A glutamate on one helix of the target stands out at this site, because a whole stretch of the starting nanobody's CDR3 hydrogen-bonds to it. The target is a VapC family toxin of a type II toxin-antitoxin system, from an uncultured Caulobacter species. All structures and binding changes here are predictions, and none has been measured.

Target sequence: MNYVLDASMALAMLFDDEVTAETEMALDIVAEVGAVVPSLWRLEVANALRSAALRRRYDIGSLDAMLDQLKQLPISVDGETDERAWGPTLDLSRTEGLPVYDAAYLELALRLDATLLSCDRDLVARARARGLGVIAP

Starting nanobody: QVQLVESGGGLVRPGGSLRLSCAASGSYFFMYYMGWYRQAPGKQRELVARINRLGSPDYADSVKGRFTISRDNAKNAVYLQMNSLKPEDTAVYYCNARRLARTEYNYWGQGTQVTVSS

Numbering is sequential along each chain, not by an antibody scheme. That glutamate is the target's Glu24. In CDR3, the backbone of residues 100 to 102 bonds to it, while Arg99 forms salt bridges with both Glu24 and the target's Asp28. In CDR2, Arg53 pairs with the target's Asp16 and bonds to the backbone of Met13 and Leu14. CDR1 lays Tyr28, Phe30 and Met31 over a largely nonpolar patch that includes the target's Leu27, Ala31 and Leu73. Every swap is in the nanobody and is judged against the working design, the best so far.

The first round makes L54Q in CDR2, and predicted binding is improved. Leucine only packs against the target's Met66. Glutamine keeps that contact, reaches Ser62 and hydrogen-bonds to the backbone of Leu14, which probably outweighs the lost contact between the binder's Met31 and the target's Asp28. Gln54 enters the working design.

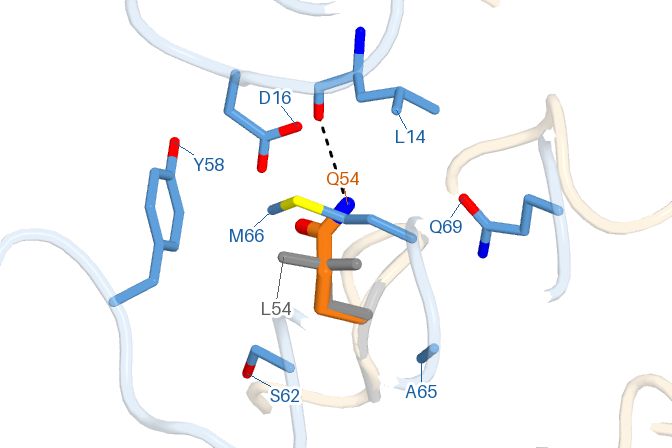
L54Q near the target's Leu14, Ser62 and Met66, with the old side chain gray, the new one orange and target residues blue. Dashes in these pictures mark polar contacts in a single prediction; some don't hold up in repeat predictions, and the text doesn't count them.

Next come Y28L and L100F, which together are expected to hurt. In CDR1, leucine packs on the target's Leu27 and Ala31 but gives up tyrosine's contact with Leu73 and, lacking a hydroxyl, its bond to the Ala31 backbone. Phe100 repeats what leucine does at the target's Val19 and Glu24. The CDR1 losses are a plausible cause, though the swaps are not separated.

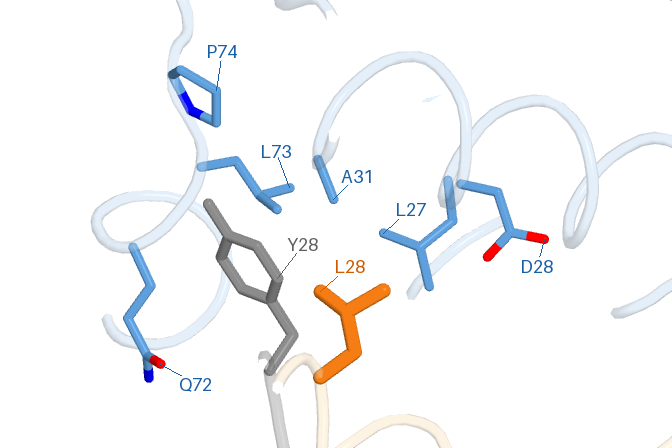
Y28L beside the target's Leu27, Ala31 and Leu73.

Y33H with R53W comes out behind in the prediction. His33 in CDR1 only grazes the target's Asp16, to which tyrosine hydrogen-bonds. Trp53 packs on Met13, Leu14, Leu27 and Gln69, but arginine's salt bridge and its bonds to the Met13 and Leu14 backbone are gone. Added nonpolar contact apparently fails to replace those interactions.

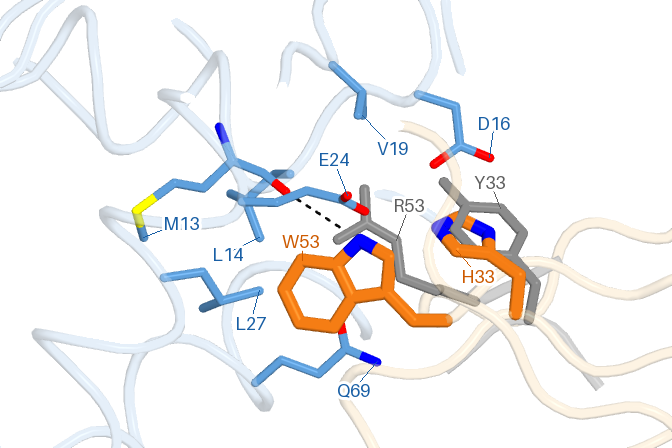
R53W and Y33H with the target's Met13, Leu14, Asp16 and Gln69.

Pairing Y28M with L100R is computed to be unfavorable. Arg100 keeps the contacts with the target's Val19 and Glu24 and adds a bond to the Asp16 backbone. Met28 retains only the packing on the target's Ala31, so the tyrosine's hydrogen bond and Leu73 contact are again possible reasons. Gln54 remains the only swap kept.

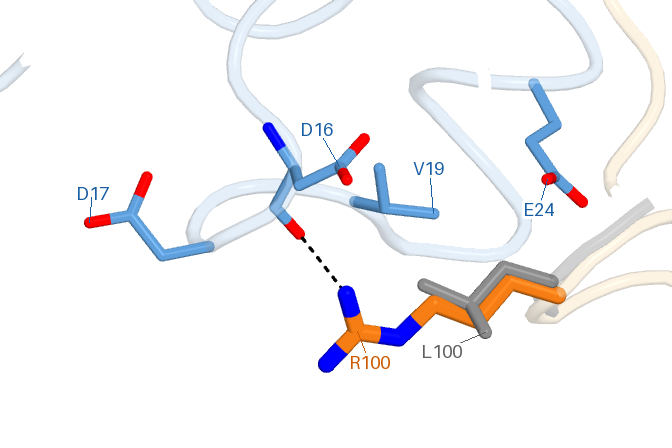
L100R near the target's Asp16, Val19 and Glu24.

With F30E and R99K, predicted binding is sharply reduced, and the nanobody cannot be placed with confidence. Glutamate puts a charge where Phe30 rests on the target's Gln69, Gln72 and Leu73. Lysine keeps the charge of Arg99 but lacks the broad guanidinium group suited to spanning Glu24 and Asp28. Either could be responsible.

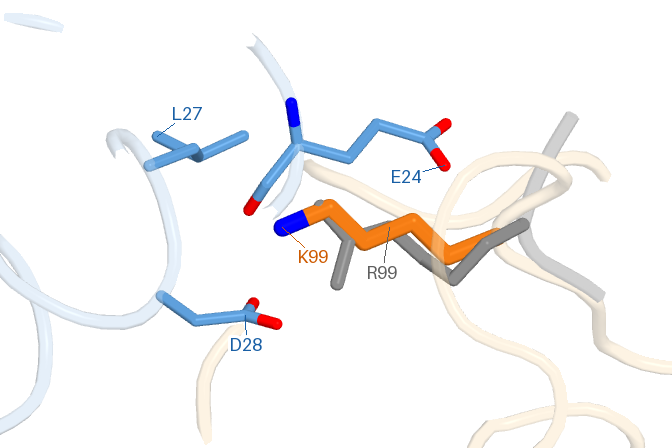
R99K, laid onto the earlier design's pose, by the target's Glu24 and Asp28.

The round combining N52R and Q54F comes out ahead in the prediction. Arg52 in CDR2 loses asparagine's hydrogen bond and only brushes the target's Asp16. Phe54 trades glutamine's hydrogen bond for packing across Leu14, Ala65, Met66 and Gln69. A ring covering this mostly nonpolar surface is the likelier source of the gain, though it is not tested alone. Both swaps are carried forward.

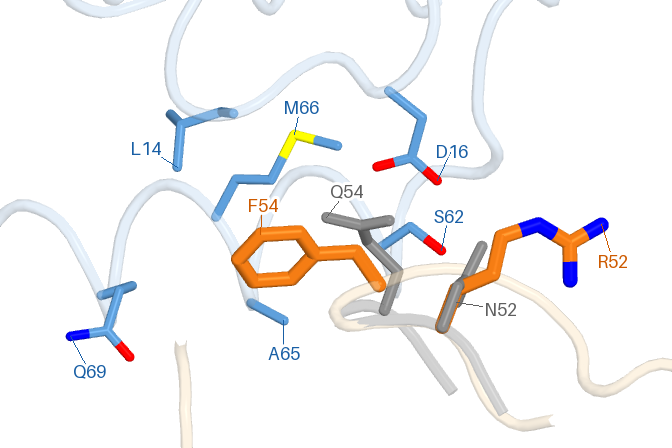
Q54F and N52R with the target's Leu14, Asp16, Ala65, Met66 and Gln69.

Y33P and S56G together are expected to help. Proline abandons Tyr33's packing and hydrogen bond with the target's Asp16, and position 56 in CDR2 has no lasting target contact before or after. Local contacts do not explain the result, although the binder's Arg102 gains a salt bridge and a hydrogen bond with the target's Glu24, perhaps through a shift in the loops. Both join the working design.

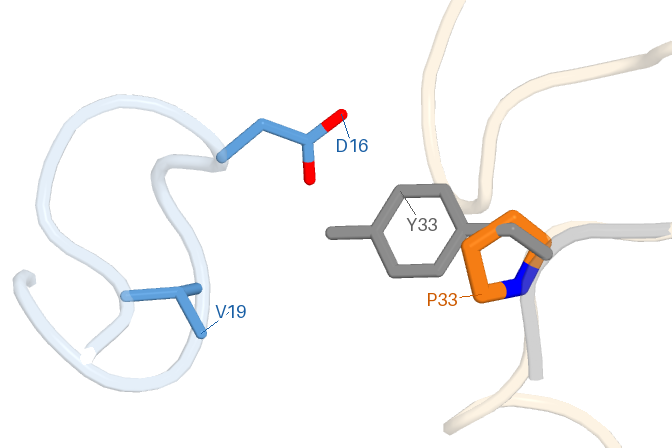
Y33P near the target's Asp16 and Val19.

R53Q, made alone, is computed to be strongly unfavorable and leaves no reliable pose. Arginine both pairs with the target's Asp16 and donates hydrogen bonds to the backbone of Met13 and Leu14. Glutamine is shorter and neutral, so the inference is that this spot needs arginine's reach and charge.

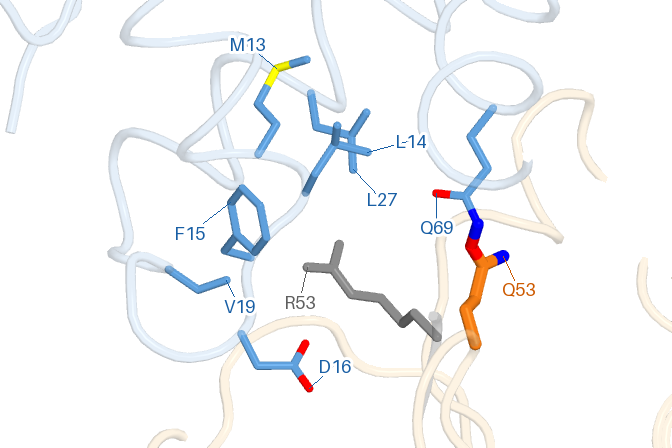
R53Q among the target's Met13, Leu14 and Asp16.

F54Q with A101V comes out far behind in the prediction. Gln54 touches the target's Met66 and bonds to Gln69 but leaves Leu14 and Ala65. Val101 in CDR3 extends alanine's packing from Thr20 to Val19 and Ala21, while the binder's Arg99 loses its salt bridge to Glu24. The missing ring, a crowded CDR3 or both may be at fault.

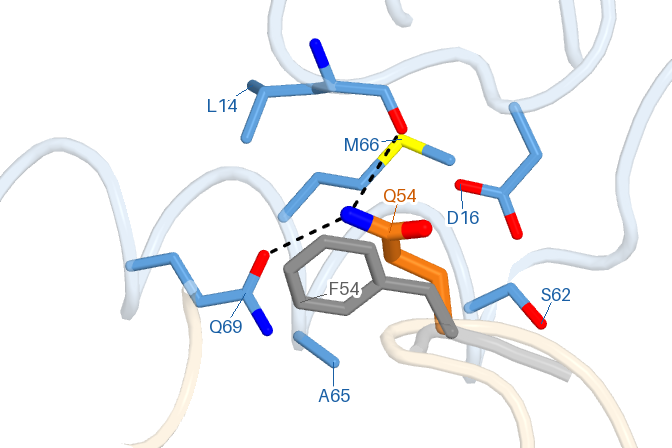
F54Q near the target's Leu14, Ala65, Met66 and Gln69.

The combination of F30H and R53N is expected to hurt badly, with no trustworthy placement. Histidine is more polar than the phenylalanine lying on the target's Leu27, Gln69 and Leu73. Asparagine at 53 is neutral and even shorter than glutamine, so losing the Asp16 salt bridge may be explanation enough.

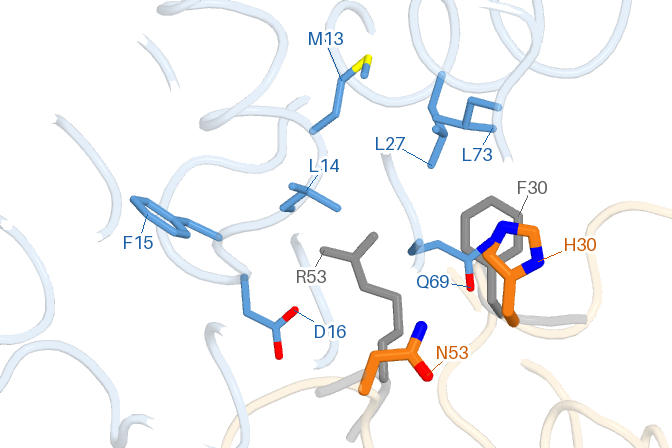
R53N and F30H, laid onto the earlier design's pose, with the target's Leu14, Asp16, Leu27 and Leu73.

After F54L and G55Y, predicted binding is greatly reduced. Leu54 packs on the target's Leu14, Phe15 and Met66 but misses Ala65 and Gln69. Tyr55, replacing a CDR2 glycine that hardly meets the target, packs on Asp16 and Tyr58 and bonds to Asp17. The binder's Arg99 and Arg102 both lose interactions with Glu24, suggesting that the new contacts come at CDR3's expense.

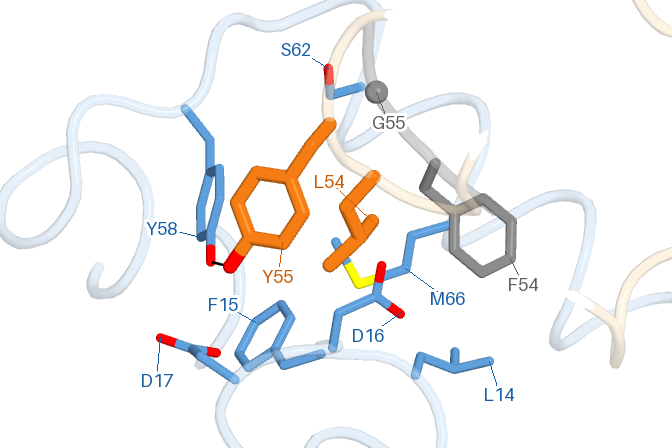
F54L and G55Y with the target's Leu14, Phe15, Asp16, Asp17, Tyr58 and Met66.

R53H with L100N is computed to be highly unfavorable, and the pose is uncertain. Histidine is short and mostly uncharged, a poor partner for the target's Asp16. Asparagine takes away the nonpolar side chain that Leu100 rests on Asp16 and Val19, but its share of the loss is unknown.

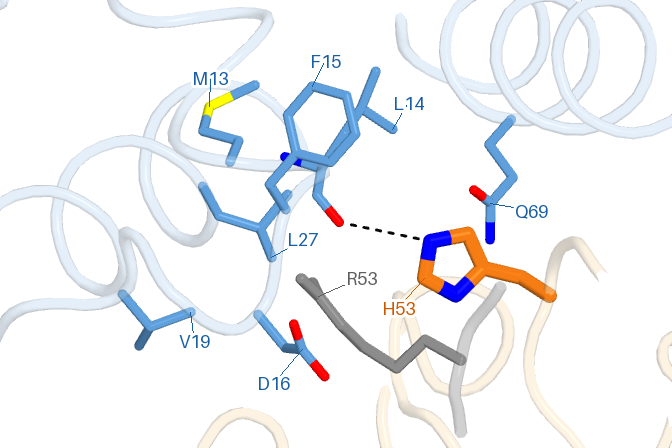
R53H near the target's Met13, Leu14 and Asp16.

R52K on its own leaves predicted binding essentially unchanged. Lysine, like arginine, just skims the target's Asp16, so the two seem interchangeable at this peripheral position. The working design keeps Arg52.

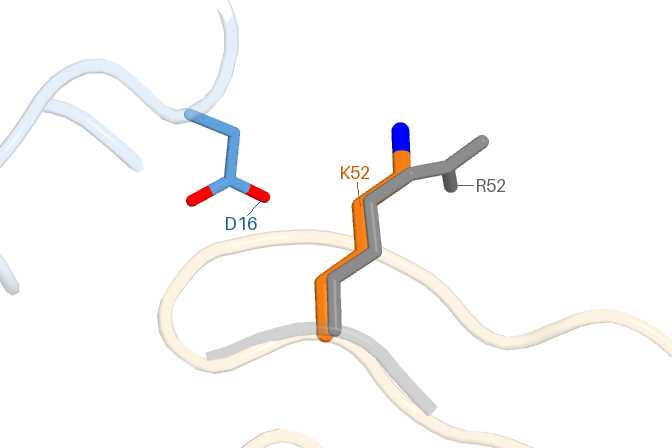
R52K beside the target's Asp16.

Y28H and F54K come out well behind in the prediction, without a dependable pose. Histidine shortens the side chain that now packs on the target's Ala31 and Glu32. Lysine brings a charge to the largely nonpolar surface around Leu14 and Met66, which is likely a poor match.

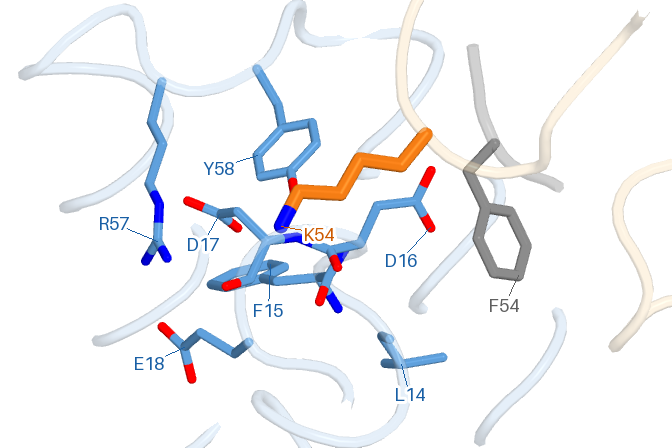
F54K, laid onto the earlier design's pose, near the target's Leu14, Asp16 and Tyr58.

For F54V with A101K, predicted binding is severely reduced, and no placement is convincing. Valine is probably too small to stretch from the target's Leu14 to Gln69. Lysine puts a long, charged side chain where Ala101 sits against Thr20. Their effects cannot be told apart.

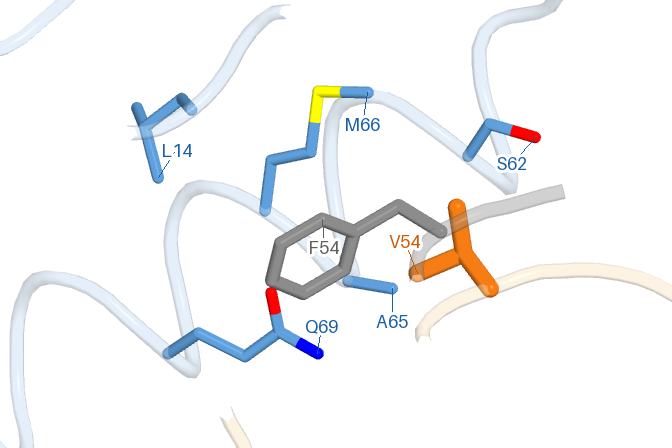
F54V by the target's Leu14, Ala65, Met66 and Gln69.

Combining R52K with R99G is expected to hurt a great deal, and confidence in the pose is lost. Since R52K alone is neutral, the blame most likely falls on Gly99. It removes the salt bridges to the target's Glu24 and Asp28 and may also loosen CDR3.

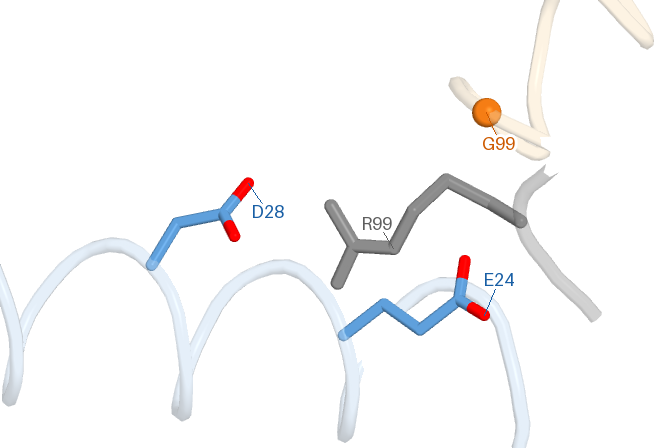
R99G, laid onto the earlier design's pose, with the target's Glu24 and Asp28.

F54L with L100H is computed to be very unfavorable. Leu54 gains a backbone hydrogen bond to the target's Asp16 but keeps only Met66 of the ring's partners. His100 holds Val19 and Glu24 yet leaves Asp16, and the neighbouring Ala101 slips off the target's Thr20. Thinner packing in both loops is a reasonable explanation.

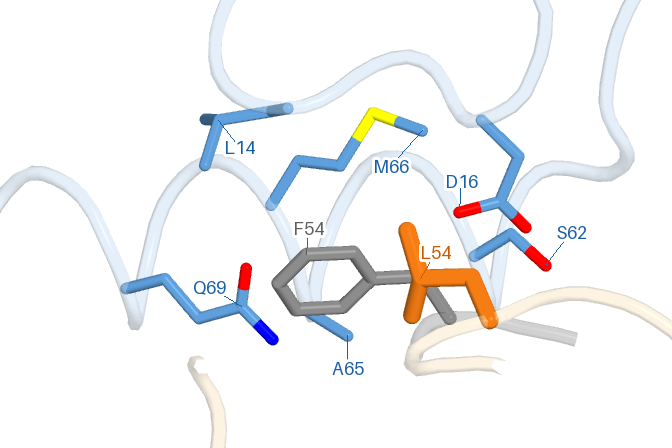
F54L near the target's Leu14, Asp16 and Met66.

With F54I and R99H, predicted binding falls steeply, and the complex has no credible pose. Isoleucine is nonpolar but lacks the flat face that covers the target's Leu14, Ala65 and Met66. Histidine is unlikely to bridge Glu24 and Asp28 as arginine does. Either swap could account for the drop.

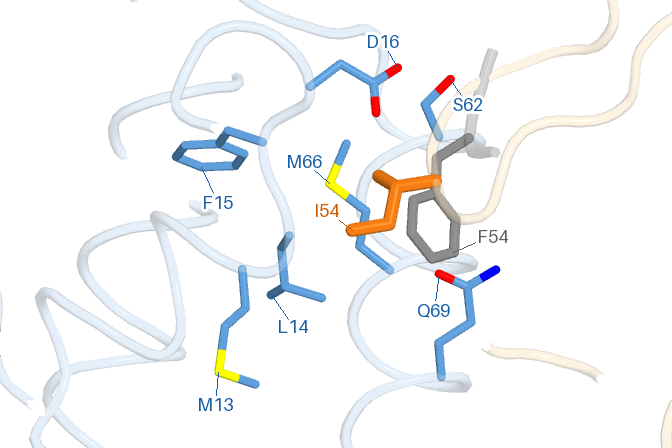
F54I among the target's Leu14, Met66 and Gln69.

The best design overall carries Y33P, N52R, L54F and S56G relative to the start. It comes out far ahead of the starting nanobody in the prediction, and its interface is modelled with confidence.

Final nanobody: QVQLVESGGGLVRPGGSLRLSCAASGSYFFMYPMGWYRQAPGKQRELVARIRRFGGPDYADSVKGRFTISRDNAKNAVYLQMNSLKPEDTAVYYCNARRLARTEYNYWGQGTQVTVSS

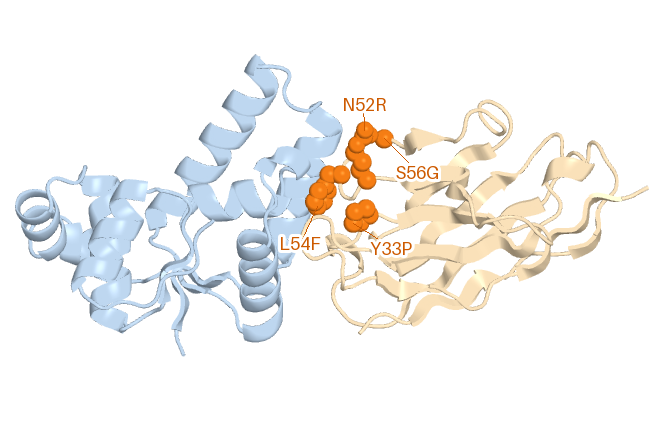
The final complex, with the target pale blue, the binder pale orange and side chains that differ from the start as orange spheres.

The predictions favor a binder that meets this target's acidic residues with arginines. Arg53 serves the target's Asp16 and the backbone of Met13 and Leu14, and has the most direct support. Arg99 and Arg102 engage Glu24 and Asp28, although Arg102 is never varied. Binder residues 100 to 102 offer their backbone to Glu24, with nonpolar Leu100 and small Ala101 lying against the target's Val19 and Thr20.

Around these charges, the predictions favor aromatic rings: Phe54 over the target's Leu14, Ala65, Met66 and Gln69, Phe30 on Leu27 and Leu73, and Tyr28 on Ala31. That evidence comes from paired swaps and is less certain. Binder position 52 takes arginine or lysine, and 33 and 56 need no direct contact. The changes to avoid are replacing Arg53 or Arg99, exchanging the rings for smaller or charged side chains, and probably adding bulk at 55 or 101, where new contacts coincide with a lost salt bridge to the target's Glu24.